Substitutions in a minibinder against Cas2

The target is the CRISPR-associated endoribonuclease Cas2 from Pseudomonadota.

Target sequence: MPLYVISYDLRAPNKDYQPLWDEMDRLGGHKPLQSVYFLNVNTAKAATLREHLAKFIDDNDQLIVVPFDDRPAHQKANSGTNDWINSNL

Starting binder sequence: MTKPEKKALAAGGEIQKALNKLYSEISEAKPSEEKVKEFRKNLKKIEKMIKNAKKETKKHGLKEPPFFSIENFERNVKKIEKKIEEFEKKAKQ

The two are predicted to dock like this:
């Protein structure tokens, strides 16, 4: 029952990334930091989530998907981060 | 992804967003009995969404919505029930 943290570096200046943001929102994600999302998706393999998200980014973009099941520590994360963790952990 | 799977995924996402939103609203609200009634009404609405999602996934031969777990939804409902109970105690002071 892991949660996922996703970090990315988007490198296509002419690409519209709104479809990526829309997909993160559709999945009920929360953005704790500038280039990071938390997701609560039911998959045993981080690779499955990575393959899904890769459809929304450019071939040159960077993406990492990391499972977690312990409470993350954070400093000055965006508003609502603790509520999201408390609701989904 | 098939059309039934896409529909189930969308329904699961709406449930997840509704759970997240309700949890946050309870955290931010000032205690009041009016809000308790509102939160319980919204939780019942989410419970109905979960029940409908279970029915629709079974109807189309799916076990669960893609990327979501009914068990996790039901666990989150129980968390919100407890949170509303705590909120209600504060509202009655």
């Amino acid at each position: 029952m892991p949660l996922y943290v996703i970090s990315y570096d988007l490198r296509a200046p002419n690409k519209d990334y709104q479809p990526l943001w829309d997909e993160m929102d559709r999945l009920g994600g929360h953005k704790p930091l500038q280039s990071v999302y938390f997701l609560n998706v039911n998959t045993a393999k981080a690779a499955t989530l990575r393959e899904h998200l890769a459809k929304f980014i450019d071939d040159n973009d960077q993406l990492i998907v990391v499972p977690f099941d312990d409470r993350p520590a954070h400093q000055k994360a965006n508003s609502g981060t603790n509520d999201w963790i408390n609701s989904n952990l | 992804m098939t059309k039934p799977e896409k529909k189930a995924l969308a329904a699961g996402g709406e449930i997840q967003k509704a759970l997240n939103k309700l949890y946050s609203e309870i955290s931010e609200a000032k205690p009041s009995e009016e809000k308790v009634k509102e939160f319980r009404k919204n939780l019942k609405k989410i419970e109905k969404m979960i029940k409908n999602a279970k029915k629709e996934t079974k109807k189309h031969g799916l076990k669960e919505p893609p990327f979501f777990s009914i068990e996790n939804f039901e666990r989150n409902v129980k968390k919100i029930e407890k949170k509303i109970e705590e909120f209600e105690k504060k509202a009655k002071q």

All structures and effects on binding described here are computed predictions, not measurements.

Trial 1. K6, in the binder's first helix, has no steady contact with the target. Compared with the starting design, does K6E improve binding?

Result: Yes, predicted binding improves. E6 forms a salt bridge with target R26, so trading a positive charge for a negative one near this arginine probably helps. This design becomes the parent, the best so far and the base for the next trial.

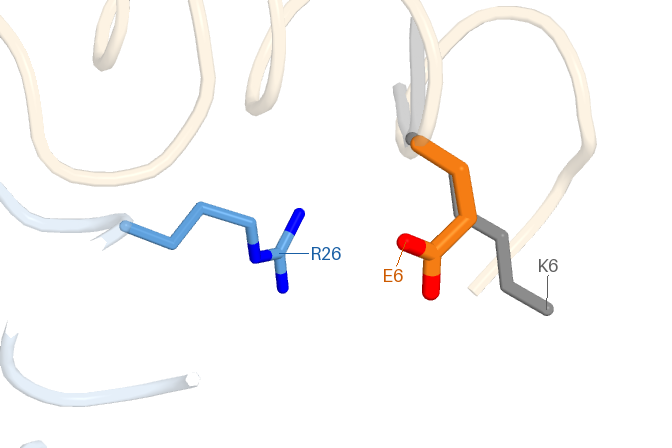
K6E and target R26, with the old side chain gray, the new one orange and the target blue. Each close-up shows one of several predicted models, with close polar atoms joined by dashes; the description keeps to bonds found in a majority of the models.

Trial 2. N76, in the binder's third helix, hydrogen-bonds to the backbone and side chain of target S87. Does N76R loosen the binder's hold?

Result: No, the modelled hold becomes much firmer. R76 keeps those bonds and also reaches target N88, packing and hydrogen-bonding there, while binder Q16 shifts from N88 to the target's N40 backbone. A longer polar side chain may fit this site better. N76R is carried forward.

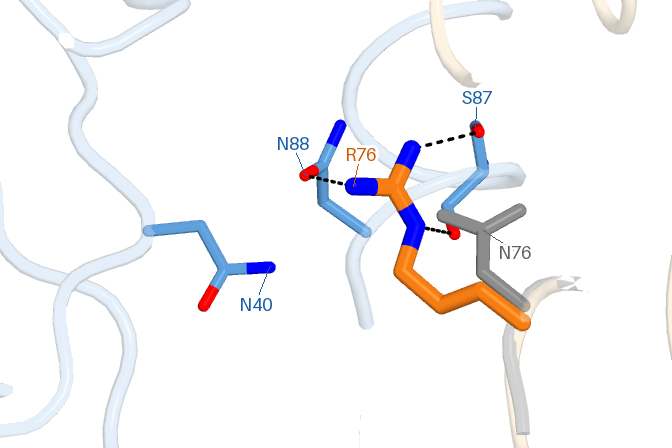
N76R with target N40, S87 and N88.

Trial 3. A10, in the first helix, only grazes target R26. Suppose A10E is introduced: what happens to binding?

Result: Little change is expected. E10 makes a salt bridge with R26, but binder E6 already pairs with that arginine, so another acid may have little to add. The parent stays.

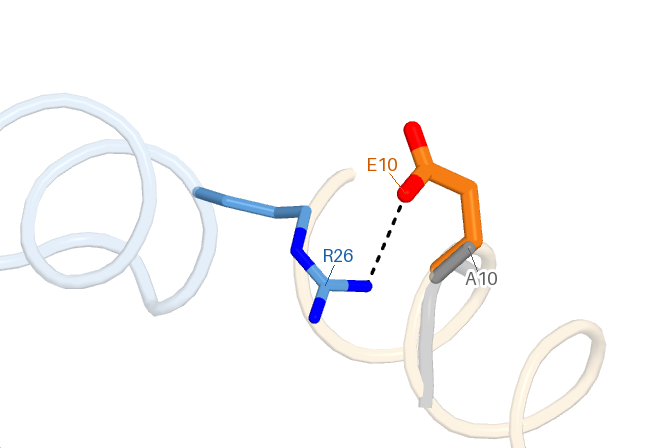
A10E with target R26.

Trial 4. In the first helix, L9 lies against target R26 and L27, and L19 brushes target S87. In the third, N72 rests on target M1. Does L9K+L19M+N72D bind better than the parent?

Result: Yes, computed binding improves. K9 forms a salt bridge with target E23, M19 still only brushes S87, and D72 adds a hydrogen bond to target N40. Binder R75 now bonds to the target's N88 backbone, while binder E6 loses its salt bridge. The new polar contacts plausibly outweigh the losses, though no single substitution can be credited. All three enter the parent.

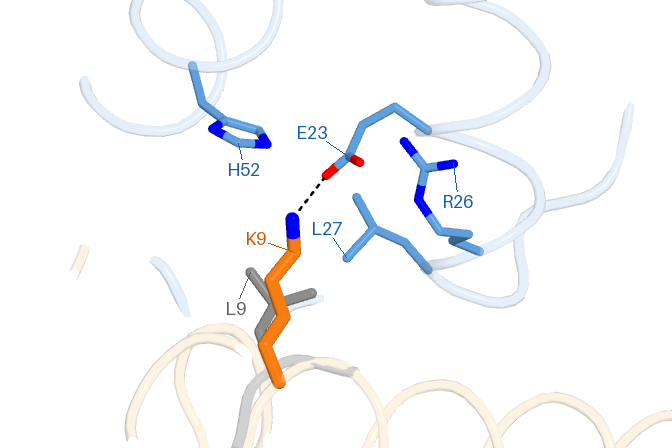
L9K with target E23, R26, L27 and H52.

Trial 5. Y23, in the binder's first helix, packs against target D83, N86 and S87. In the third helix, R76 bonds to target S87 and N88, and K79 to the backbone of target N86 and L89. Does Y23L+R76K+K79R reduce the hold?

Result: Yes, the predicted hold is greatly reduced. L23 touches only S87, K76 bonds only to N88, and R79 only to L89. Binder D72 and R75 also lose their hydrogen bonds. The grip on the target's C-terminal end seems to slacken as a whole, and the set is discarded.

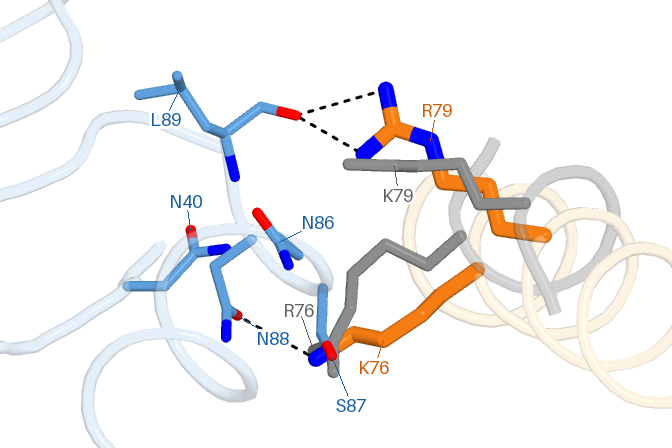
R76K and K79R with target N40, N86, S87, N88 and L89.

Trial 6. S27, in the binder's first helix, hydrogen-bonds to target D83. What would S27Y do to binding?

Result: It would probably weaken, so S27 stays. Y27 packs against D83 without bonding to it, and binder Y23 loses its contact there. Although binder S24 picks up a bond to D83, the bulky ring may suit this spot less well than a small hydroxyl.

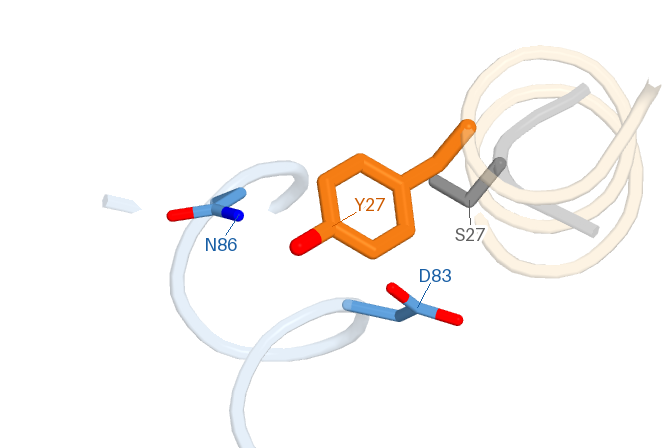
S27Y with target D83 and N86.

Trial 7. Binder D72 rests on target M1 and hydrogen-bonds to target N40. Does D72S improve on the parent?

Result: No, predicted binding declines. S72 still touches M1 but loses the N40 bond, and binder R75 lets go of the backbone of target N88 and L89. Aspartate may both reach N40 and help position the nearby arginine. It is retained.

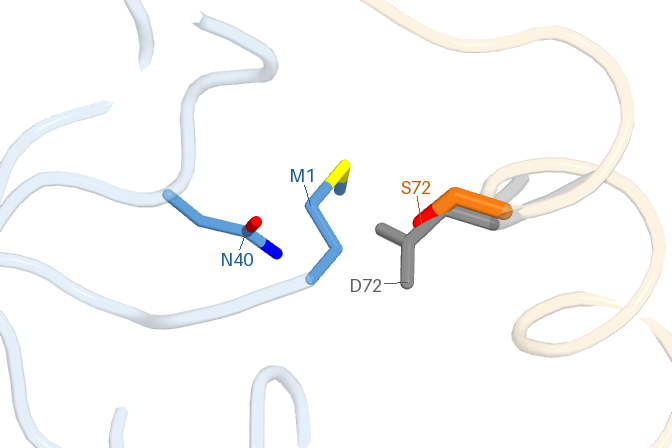
D72S with target M1 and N40.

Trial 8. Q16, in the first helix, bonds to the target's N40 backbone. In a binder loop, F67 packs against target L27, V41, T43 and H52 and pairs backbone to backbone with target N42, while F68 lies on target L27. Does Q16L+F67I+F68L loosen the hold?

Result: Yes, the computed hold is far weaker, and the parent stands. The variant has no reliably placed complex, so its contacts cannot be read. Losing the aromatic rings, the glutamine's bond or both could be responsible.

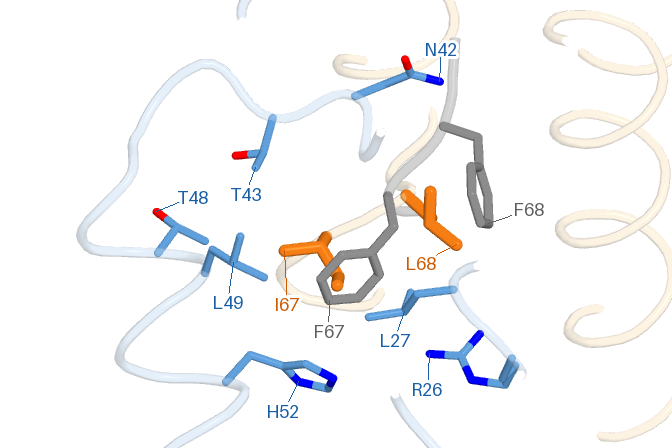
F67I and F68L with target R26, L27, N42, T43, T48, L49 and H52.

Trial 9. Binder K9 pairs with target E23, Y23 covers target D83, N86 and S87, and R76 bonds to target S87 and N88. Suppose K9L+Y23L+R76K is introduced: how does binding respond?

Result: It would probably weaken sharply. L9 returns to target R26 and L27, and binder E6 regains its salt bridge. However, L23 touches only S87, K76 keeps only part of arginine's contacts, and binder D72 and R75 lose their bonds. Y23L+R76K, shared with trial 5, is the suspect, though neither substitution is isolated. Nothing is kept.

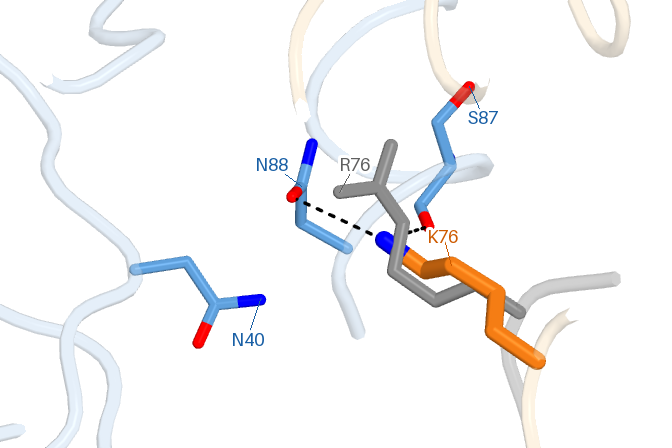
R76K with target N40, S87 and N88.

Trial 10. Binder Y23 lies along target D83, N86 and S87, while F67 and F68 cover the patch around target L27. Is binding better with Y23H+F67S+F68V?

Result: No, predicted binding declines steeply, and the parent is unchanged. The binder's placement is too uncertain to assign contacts. Shrinking large aromatic side chains at two separate patches plausibly removes too much packing.

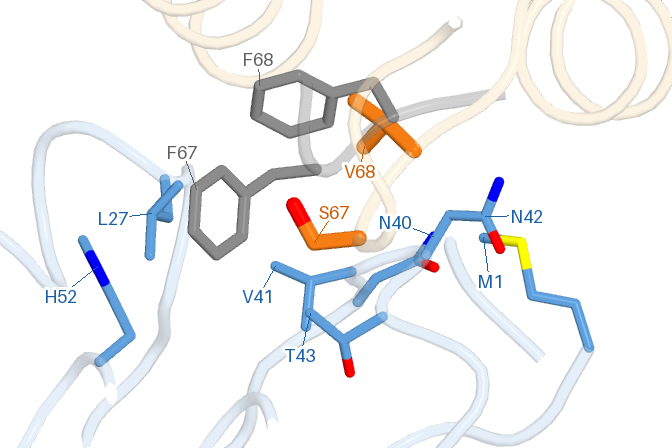
F67S and F68V, laid onto the parent's pose, with target M1, L27, N40, V41, N42, T43 and H52.

Trial 11. Binder Y23 packs on target D83, N86 and S87, F68 on target L27, and K79 bonds to the backbone of target N86 and L89. Does Y23F+F68H+K79R reduce the hold?

Result: Yes, the modelled hold drops greatly, so the set is dropped. F23 preserves the packing, and R79 even adds a bond to the S87 backbone. H68, however, leaves L27 and makes a backbone bond to target N42. That lost hydrophobic contact is the likeliest cause, though it is not isolated here.

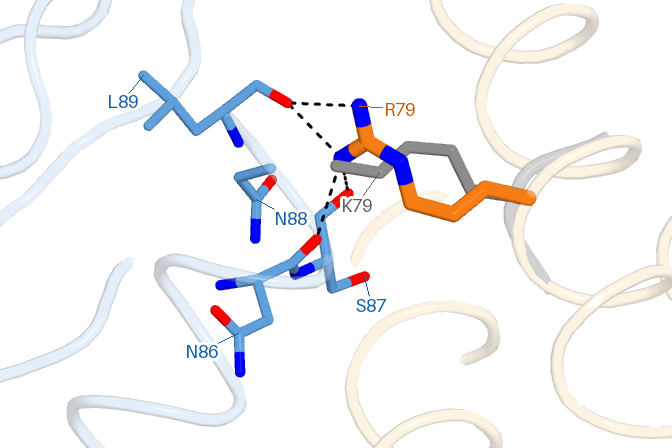
K79R with target N86, S87, N88 and L89.

Trial 12. Binder R76 bonds to target S87 and N88 and packs against the latter. What would R76Q do to binding?

Result: Probably very little, and the parent keeps R76. Q76 only skims target N40, S87 and N88, while binder Q16 switches back from N40 to N88. The contacts do not readily explain this tolerance, given the large gain in trial 2, but arginine's bonds appear dispensable in this parent.

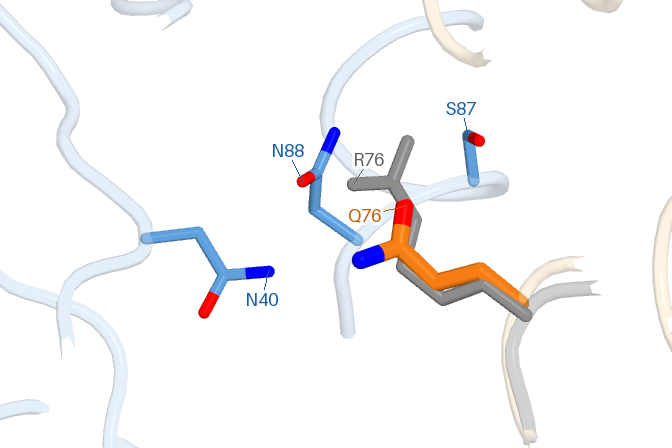
R76Q with target N40, S87 and N88.

Trial 13. N20, in the binder's first helix, hydrogen-bonds to target N88 and the target's G28 backbone. Does N20M improve binding over the parent?

Result: No, computed binding is far worse. M20 packs against target W84 and S87 but makes neither hydrogen bond, and binder R76 loses a bond to S87. Hydrophobic packing seems a poor replacement for the amide, so N20 stays.

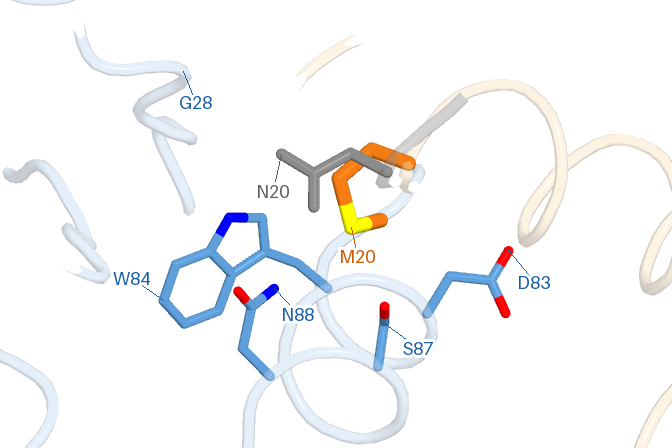
N20M with target G28, D83, W84, S87 and N88.

Trial 14. R75, in the third helix, bonds to the backbone of target N88 and L89. Does R75M loosen the hold?

Result: Yes, the predicted hold is reduced. M75 finds no steady contact, and binder Y23 and S27 lose touch with target D83. Methionine cannot donate hydrogen bonds to backbone oxygens, which probably explains the loss. R75 stays.

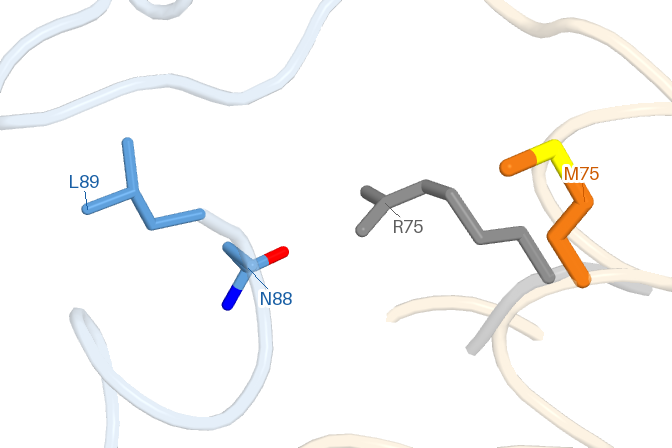
R75M with target N88 and L89.

Trial 15. S24, in the first helix, makes only slight contact with target D83. Suppose it is changed by S24A: what happens to binding?

Result: Little change is expected, and the parent stays. A24 packs against D83, suggesting that the serine hydroxyl contributes little and either small residue fits.

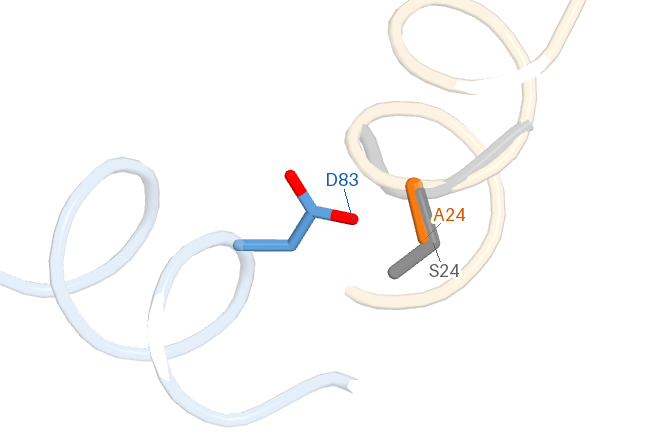
S24A with target D83.

Trial 16. F68, in the binder's loop, rests on target L27. Does F68I bind better than the parent?

Result: No, predicted binding falls sharply, and F68 stays. I68 loses L27 and makes a backbone bond to target N42. Binder F67 slips off target T43, and binder K9 comes close to the like-charged target R26. Hydrophobicity alone appears insufficient: the phenyl ring's shape and reach probably matter, consistent with trials 8, 10 and 11.

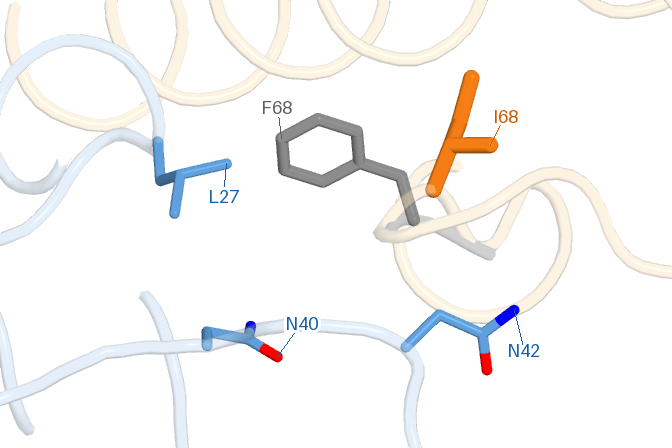
F68I with target L27, N40 and N42.

Trial 17. Binder N20 links target N88 and the G28 backbone through hydrogen bonds. Does N20V reduce the hold?

Result: Yes, the modelled hold weakens, though less than with methionine. V20 packs against target W84. Binder Q16 takes over bonding to G28 and N88 at the cost of its bond to target N40, which may partly cushion the loss. The parent stands.

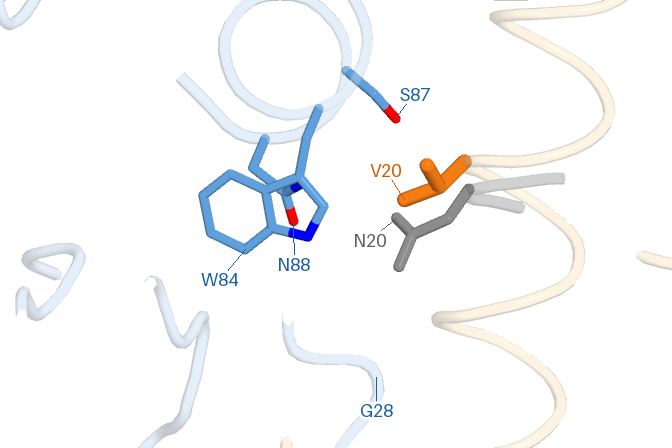
N20V with target G28, W84, S87 and N88.

Trial 18. G13, in the first helix, sits just within reach of target R26. What would G13V do to binding?

Result: It would probably weaken greatly, so G13 stays. V13 packs against R26, but binder K9 loses its salt bridge to target E23, F68 leaves target L27, and R76 loses a bond to target S87. The added bulk likely wedges the helix away from the target.

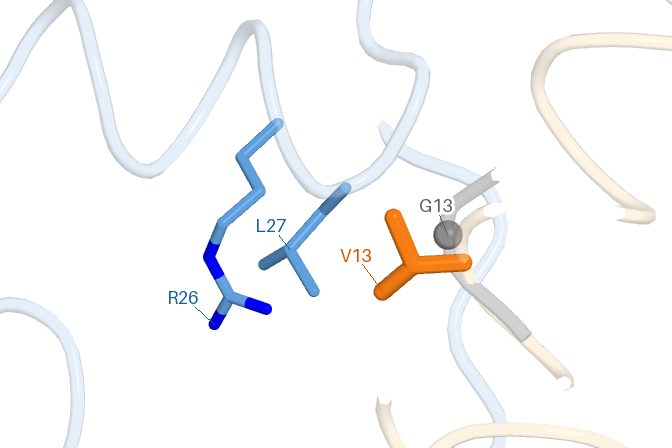
G13V with target R26 and L27.

Trial 19. Binder N20 bonds to the target's G28 backbone and to target N88. Does N20D improve binding?

Result: No, predicted binding declines, and N20 is retained. D20 keeps the N88 bond but loses G28. Aspartate has asparagine's shape without its hydrogen-bond donor, and all three replacements lose the G28 bond, so that donor probably matters.

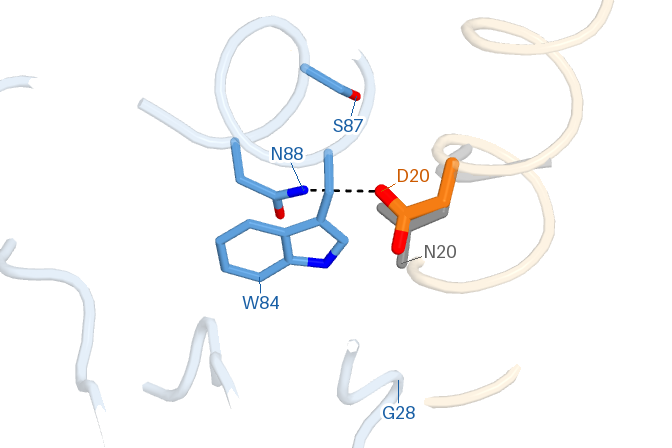
N20D with target G28, W84, S87 and N88.

The best design overall comes from trial 4 and carries K6E+L9K+L19M+N72D+N76R. It is predicted to bind far better than the starting design, with a confidently modelled interface.

Final binder sequence: MTKPEEKAKAAGGEIQKAMNKLYSEISEAKPSEEKVKEFRKNLKKIEKMIKNAKKETKKHGLKEPPFFSIEDFERRVKKIEKKIEEFEKKAKQ

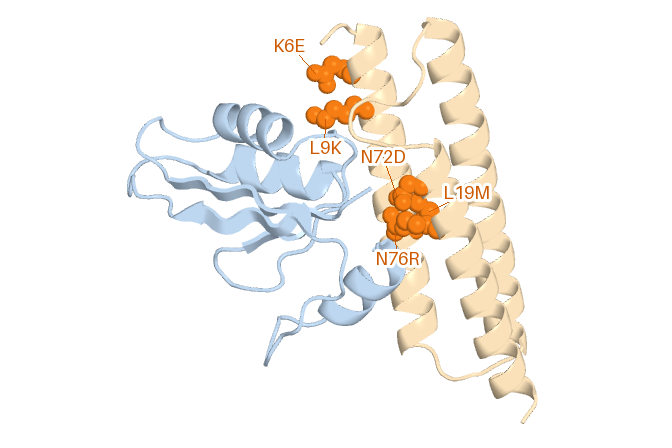
The final complex, with the target pale blue, the binder pale orange and side chains that differ from the start as orange spheres.

Against this target, the predictions favor a binder that combines aromatic packing around target L27 with hydrogen bonds along the target's C-terminal end. The binder's loop needs phenylalanine at 68. F67 packs broadly beside it, and Y23 covers target D83, N86 and S87, though both were changed only in combinations.

The favored polar residues are asparagine at binder position 20 for target G28 and N88, serine at 27 for target D83, aspartate at 72 for target N40, and arginine at 75 for the backbone of target N88 and L89. Position 76 favors arginine over asparagine, with glutamine about as good in the final design. Binder K9, Q16 and K79 add polar contacts whose separate worth is untested.

The predictions argue against bulk at binder positions 13 and 27, hydrophobic replacements at 20 and 75, aspartate at 20, and giving up the phenyl ring at 68. An acid near target R26 helps in the starting design, but a second adds no clear benefit.